# Mutating a minibinder against a DUF5615 family PIN-like protein

The target is a DUF5615 family PIN-like protein from the Terrabacteria group, possibly one domain of a longer chain.

Target sequence: MLRLLSDENFNGDIVRGLFLRQPDLDLVRVQDVGLRKVDDQAILDWAANNERILLTHDRATMPDFAYERLARGEQMAGLFVVNDRMPVRQVIDELLLLIDCSEQPEWKGVVLYLPL

Starting 93-residue minibinder: QRRRYYFYRTALLQFKVLLRKALKDSGFDSENFREIVEEVVRRFEKFAEDDDDDDDVYEFLEEALKKVLAVSGKDTDSIEDFLRFFRRVFRRQ

Predicted starting complex, target first:
């Protein structure tokens, strides 16, 4: 089971659809853990400290912050960058594939782009 | 160099996820399942040691899989059906 964190602007329909298909999903939202309106670097730091893979639609800046973090030798549990133009059903299918066919430690230091 | 390392690592992991799914759906037995994945990983690690910027990682992984499956003793029709399915899924980017 992957441990996920969705950022504030991550599509709520994806999150709801994931929980409908997998009610025991281990996903928390940044807004639910007191991280509303926090900058990207603080979100990445929290995700790393809590061993959660970050889900984001922000392909413009979040990957660069993640790679800068890795260049400094800092840990990252993983970053999934989901194209915001993907059909919601396709995102849900691909995320469930990742949940079912991978293990949490494999994603350490990895930036993955969806669609796969 | 570090960026390329992370890219190769990501590509390998994406490949492993898709391969695990395809093998589960194809009904390959569990003993060969792990062996296939491990052998493809070994071949990729040697590929990644070469500092060749022009190589197509996805093409390499697909060809390595074909070679590993060919010596696995699996039926040729089953291998061909699996590769057709895998190409459809793995290259949908």
């Amino acid at each position: 089971m992957l441990r996920l964190l969705s950022d504030e602007n991550f599509n709520g329909d994806i999150v709801r659809g994931l929980f409908l298909r997998q009610p025991d999903l281990d996903l928390v939202r940044v807004q639910d853990v007191g991280l509303r309106k926090v900058d990207d670097q603080a979100i990445l730091d929290w995700a790393a400290n809590n061993e959660r893979i970050l889900l984001t639609h922000d392909r413009a800046t979040m990957p660069d912050f993640a790679y800068e973090r890795l260049a400094r030798g800092e840990q990252m549990a993983g970053l999934f960058v989901v194209n915001d133009r993907m059909p919601v059903r396709q995102v849900i299918d691909e995320l469930l594939l990742l949940i079912d066919c991978s293990e949490q430690p494999e994603w350490k230091g990895v930036v993955l782009y969806l669609p796969l | 160099q570090r960026r390329r390392y992370y890219f190769y690592r990501t590509a390998l992991l994406q490949f492993k996820v898709l391969l695990r799914k395809a093998l589960k759906d194809s009904g390959f037995d569990s003993e060969n399942f792990r062996e296939i994945v491990e052998e493809v990983v070994r071949r990729f690690e040697k590929f990644a040691e070469d500092d060749d910027d022009d190589d197509d990682v996805y093409e390499f992984l697909e060809e390595a899989l074909k070679k590993v499956l060919a010596v696995s003793g699996k039926d040729t029709d089953s291998i061909e059906d699996f590769l057709r399915f895998f190409r459809r899924v793995f290259r949908r980017q």

The target site includes helical residues Y67, L70, A71, L97, L98, D100, C101, E106 and W107, strand residues V110, V111 and L112, and loop residues S102 and L116. The binder meets it with its first helix. All structures and binding outcomes here are computed predictions, with no assay behind them. Each candidate is made from and compared with the incumbent, the best design so far.

## 1. Y6T+L13N

Y6T+L13N, both in helix 1, is predicted to weaken binding. The binder's Y6 lies against target Y67 and L70, whereas threonine reaches only Y67. At position 13, asparagine keeps target E106 and W107 and hydrogen-bonds to the E106 backbone, but loses V110. Both mutations give up nonpolar contact, so either could be responsible. The starting design remains the incumbent.

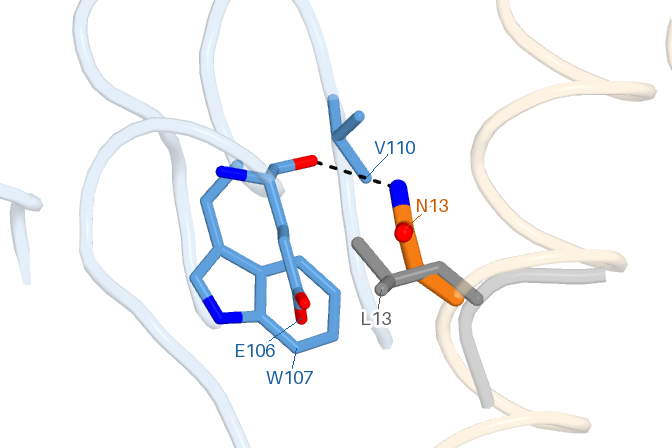
L13N beside target E106, W107 and V110, with the old side chain gray, the new one orange and target residues blue. Throughout, dashed lines are the polar contacts of just the one model drawn; a bond that most other predictions lack is treated as absent in the text.

## 2. V17H

V17H in helix 1 brings a large predicted loss. Valine nestles among target L97, L98, C101 and W107, and with histidine the model cannot place the binder reliably. A larger, polar ring probably fits poorly in this hydrophobic hollow. V17 stays.

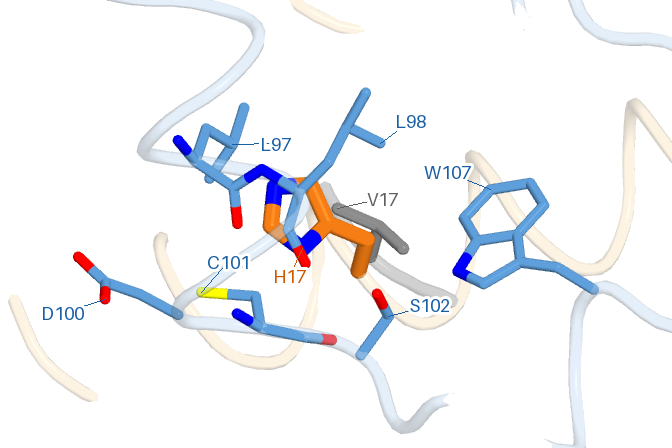
V17H laid onto the earlier design's pose, with target L97, L98, D100, C101, S102 and W107.

## 3. R20K

The calculation disfavors R20K in helix 1. Arginine rests against target C101, hydrogen-bonds to its backbone and forms a salt bridge with E106. Lysine instead touches L97 and pairs with D100. Elsewhere, the binder's R9 gains backbone hydrogen bonds, while Y6, T10 and V17 lose some contact. Charge alone seems insufficient: arginine's branched tip can engage a carbonyl and a carboxylate together. R20 is kept.

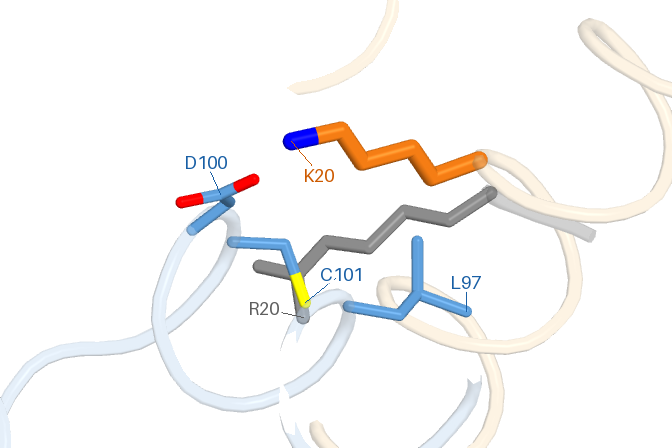
R20K with target L97, D100 and C101, the old binder laid onto the new pose.

## 4. V89Y

V89Y, in helix 4, yields a predicted gain. Neither side chain holds a lasting contact with the target. Target L97 exchanges the binder's V17 for L18 as a neighbor, which may reflect a small shift of helix 1, but the contacts do not explain the gain. This candidate becomes the incumbent.

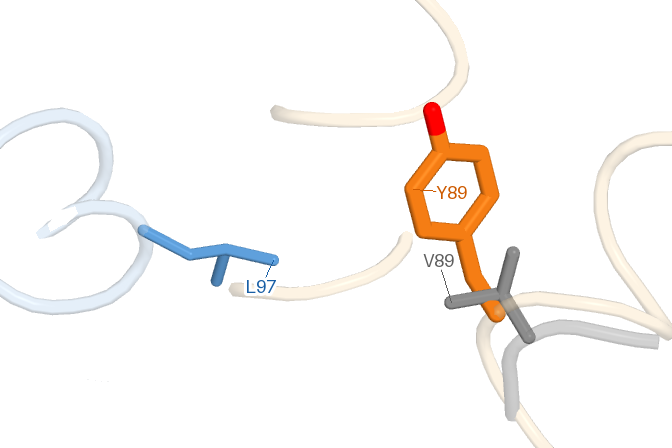
V89Y shown with target L97.

## 5. L13F

With L13F, the binder is much less likely to bind, by the model. Leucine sits against target E106, W107 and V110, while the phenylalanine variant has no dependable placement. Both are hydrophobic, so the likely problem is shape, with a broad, rigid ring crowding the space. The mutation is dropped.

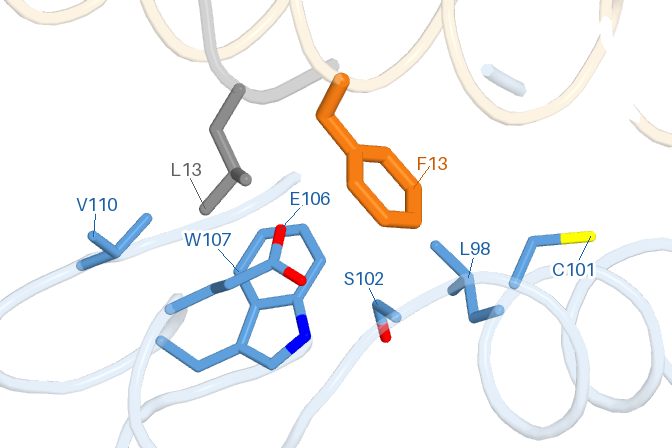
L13F with target L98, C101, S102, E106, W107 and V110.

## 6. L13N

L13N, this time alone, gives a predicted loss. Asparagine again hydrogen-bonds to the target's E106 backbone and touches W107 while leaving V110. Elsewhere, the binder's V17 replaces L18 against target L97, and its Q93 meets target L116. The new hydrogen bond apparently cannot repay the loss of leucine's nonpolar surface. The incumbent stands.

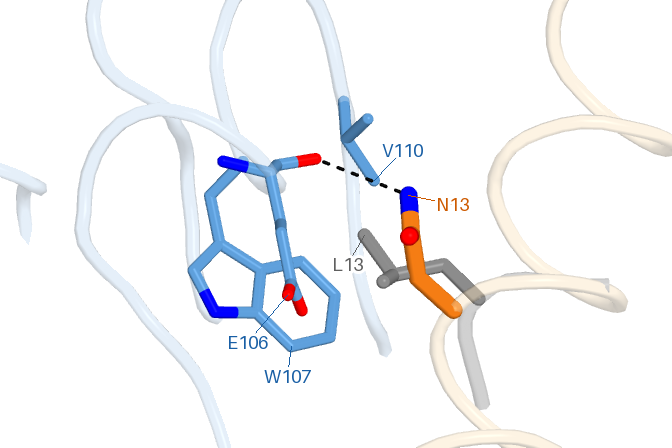
L13N with target E106, W107 and V110.

## 7. R20F

R20F is predicted to weaken binding sharply. The ring lies across target L97, D100 and C101, but can form neither the backbone hydrogen bond to C101 nor the salt bridge with E106. The binder's Y6, Q14 and L18 also lose contacts, though V17 regains target L97. Alongside R20K, this suggests that arginine's particular polar interactions matter here. It is retained.

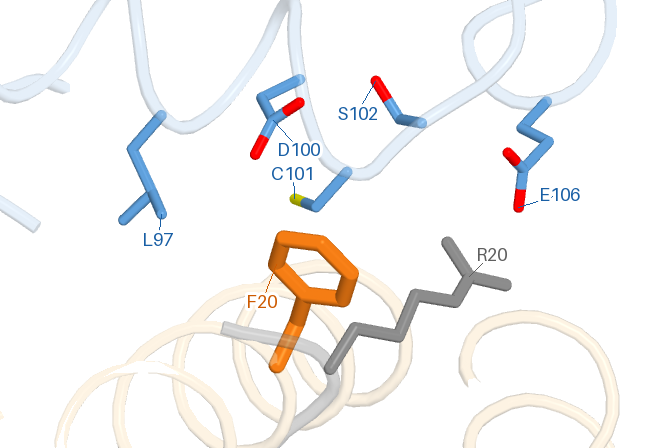
R20F with target L97, D100, C101, S102 and E106.

## 8. R92H

R92H, in a loop near the binder's C terminus, is favored by the calculation. Both side chains merely graze target L116. The binder's K16 loses its salt bridge with target E106, and V17 loses target L98, so the contacts offer no reason for the improvement. R92H joins V89Y in the incumbent.

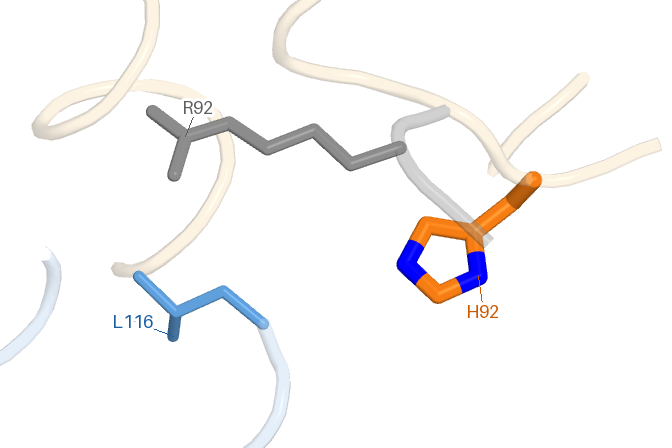
R92H with target L116, the old binder laid onto the new pose.

## 9. R9K

R9K in helix 1 makes the design less likely to bind, by the model. In the incumbent, arginine hydrogen-bonds to the backbone of target K108 and G109. Lysine keeps the K108 bond and leans on V110, but lets go of G109. Its smaller tip may bridge that stretch of backbone less well. The mutation is not kept.

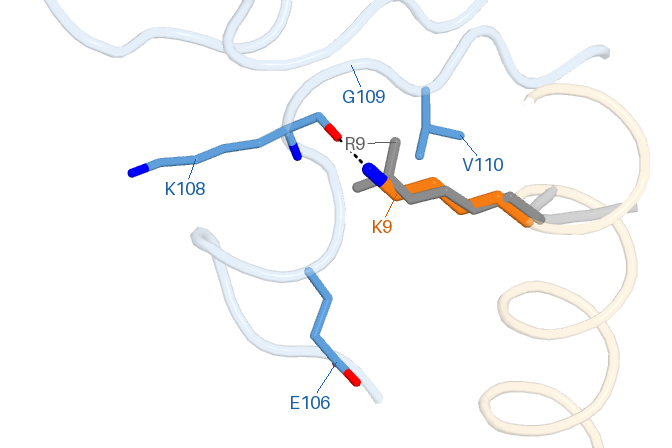
R9K with target E106, K108, G109 and V110.

## 10. Y6L

Y6L results in a predicted loss. Like threonine earlier, leucine keeps target Y67 but misses L70. Since leucine is itself hydrophobic, tyrosine's advantage is probably the length and breadth of its ring. Y6 stays.

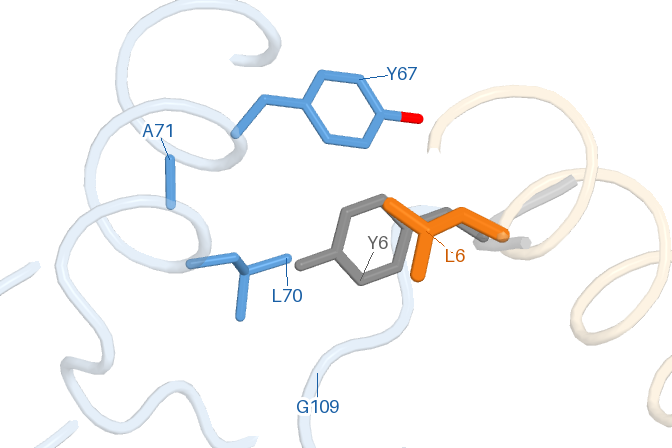
Y6L with target Y67, L70, A71 and G109.

## 11. R9Q+L13M

R9Q+L13M is predicted to strengthen binding. Glutamine gives up arginine's backbone hydrogen bonds and finds no regular partner, while methionine preserves leucine's contacts with target E106, W107 and V110. The binder's T10 trades contact with target V110 for a hydrogen bond to the V111 backbone. Its K16 pairs with target E106 again, and V17 returns to target L97.

Flexible, nonpolar methionine may suit a space where asparagine and phenylalanine fare poorly, but neither mutation is tested alone, so the credit cannot be assigned. The gain does show that position 9 can do without its hydrogen bonds in this combination. Both mutations enter the incumbent.

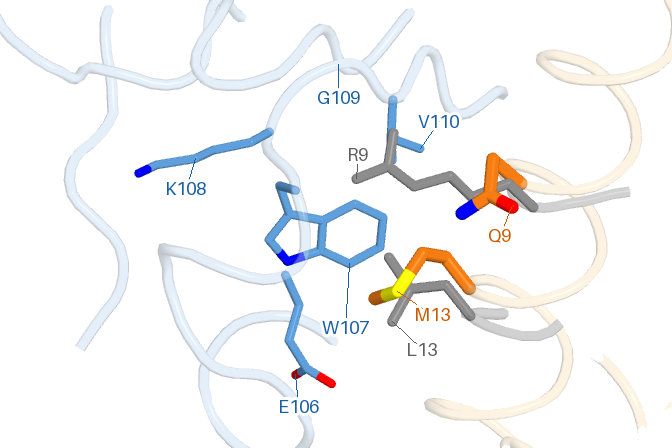
L13M and R9Q with target E106, W107, K108, G109 and V110.

## 12. R42A+F44K

The calculation strongly disfavors R42A+F44K, in helix 2. Neither position engages the target consistently, before or after. The binder's E38 now comes close to target E106, bringing like charges together. Replacing phenylalanine with a charged residue might also disturb the binder's core, although the two mutations' effects cannot be separated. Both are discarded.

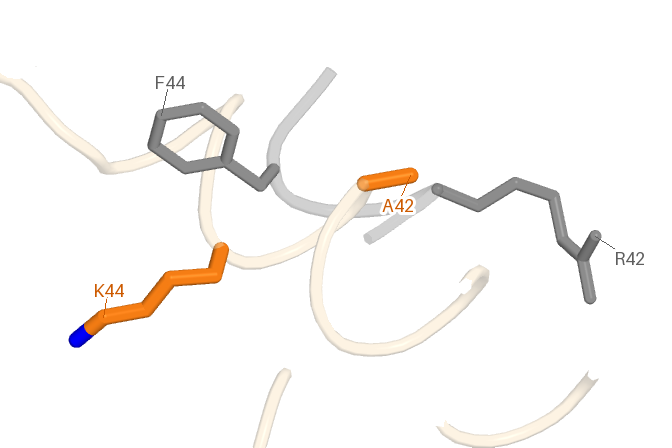
R42A and F44K, with no target residue near enough to be drawn.

## 13. Y6V+K21A

Y6V+K21A, both in helix 1, is predicted to weaken binding. Valine holds target Y67 but not L70, like the other replacements for Y6. Alanine keeps target L97 but loses C101, which the longer lysine reaches. The binder's R2 also loses a hydrogen bond to the target's A71 backbone. Either shortened side chain could contribute, and the incumbent is unchanged.

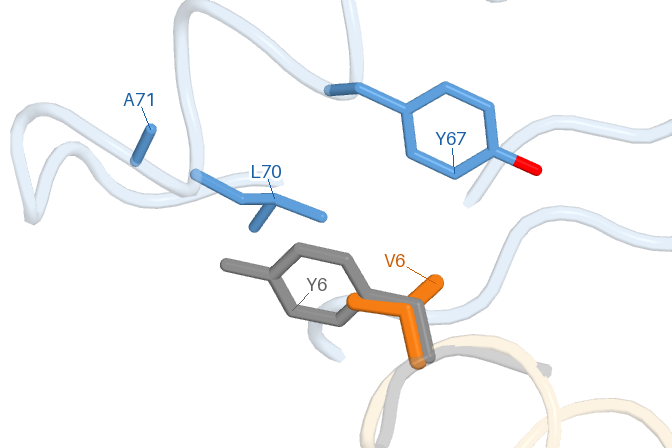
Y6V with target Y67, L70 and A71.

## 14. T10A

T10A in helix 1 leaves predicted binding about the same. Threonine hydrogen-bonds to the backbone of target V111 and sits against L112, whereas alanine only brushes V110, V111 and L112. The bond from the binder's R2 to target A71 disappears too. These interactions seem to add little overall, but with no gain, T10 stays.

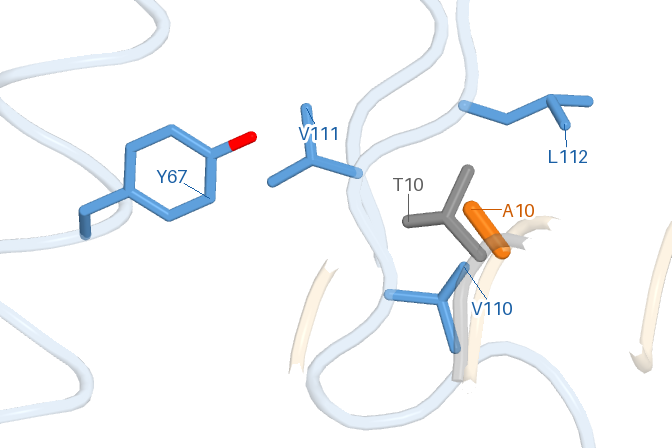
T10A with target Y67, V110, V111 and L112.

## 15. N32Q

N32Q, in a binder loop, comes out as a predicted loss. Neither amide has a persistent target partner, though the binder's K21 slips off target C101. An altered loop shape is possible, but the contacts give no direct explanation. N32 is kept.

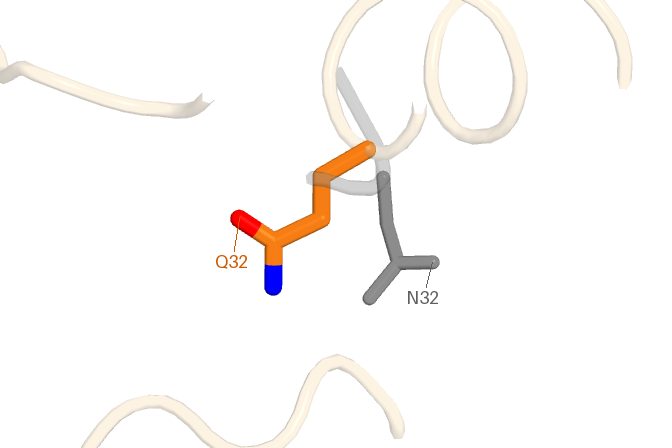
N32Q, with no target residue within drawing range.

## 16. R2I+L18F

By the model, R2I+L18F in helix 1 is less likely to bind. Isoleucine cannot make arginine's hydrogen bond to the target's A71 backbone. Phenylalanine presses against target L97 and L116, which leucine only skims. Meanwhile, the binder's M13 loses target V110, and Q14 moves from target L116 to L112. The ring may displace its neighbors, but neither mutation can be singled out. Neither is carried forward.

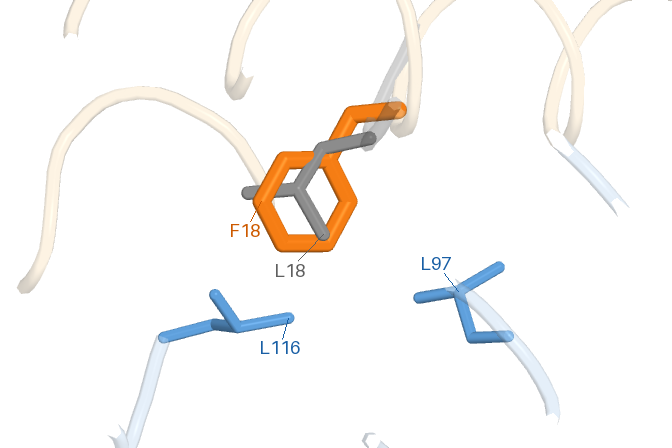
L18F with target L97 and L116.

## 17. S72T

S72T, in another binder loop, is disfavored by the calculation. Neither residue stays in touch with the target. The binder's R2 loses its bond to target A71, but that also happens with T10A at no evident cost, so the cause is unclear. The incumbent holds.

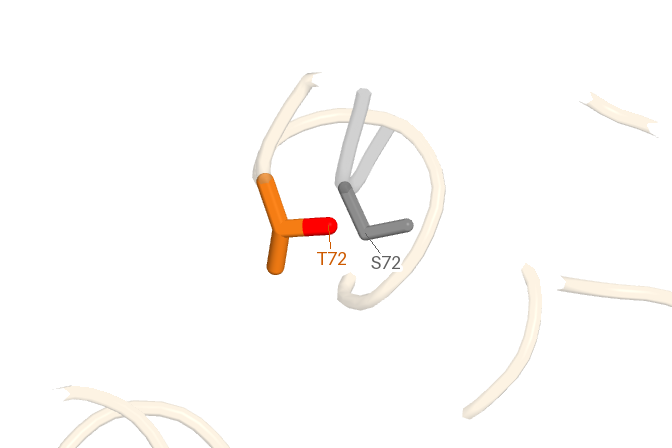
S72T, with no target residue close enough to show.

## The final design and what the target wants

The best design is R9Q+L13M+V89Y+R92H. It shows a large predicted gain over the start, and its interface is modelled with confidence.

Final sequence: QRRRYYFYQTALMQFKVLLRKALKDSGFDSENFREIVEEVVRRFEKFAEDDDDDDDVYEFLEEALKKVLAVSGKDTDSIEDFLRFFRRYFRHQ

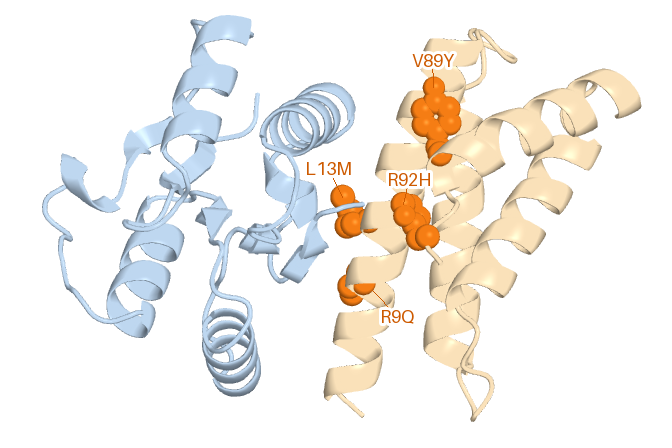
The final complex, with the target pale blue, the binder pale orange and side chains that differ from the start as orange spheres.

The predictions favor a binder whose interface is carried by helix 1, chiefly positions 6, 13, 17 and 20. Position 6 does best with tyrosine, spanning target Y67 and L70. Position 13 suits a nonpolar, nonaromatic side chain, leucine or methionine, against target E106, W107 and V110. Position 17 favors compact, hydrophobic valine over histidine among target L97, L98, C101 and W107. Position 20 favors arginine, linking the target's C101 backbone and E106.

Around these, the binder's K16 pairs with target E106, K21 lies along target L97 and C101, and Q14 touches target L116. Its R2, T10 and K24 hydrogen-bond to the backbone of target A71, V111 and D100, respectively, although position 10 tolerates alanine. Y89 and H92 are favored for reasons the contacts do not reveal.

The calculations argue most strongly against rings at positions 13, 17 and 20, and against the R42A+F44K pair. They also disfavor smaller side chains at 6, asparagine at 13, and lysine in place of arginine at 9 or 20. Even conservative loop mutations away from the interface can carry a predicted cost.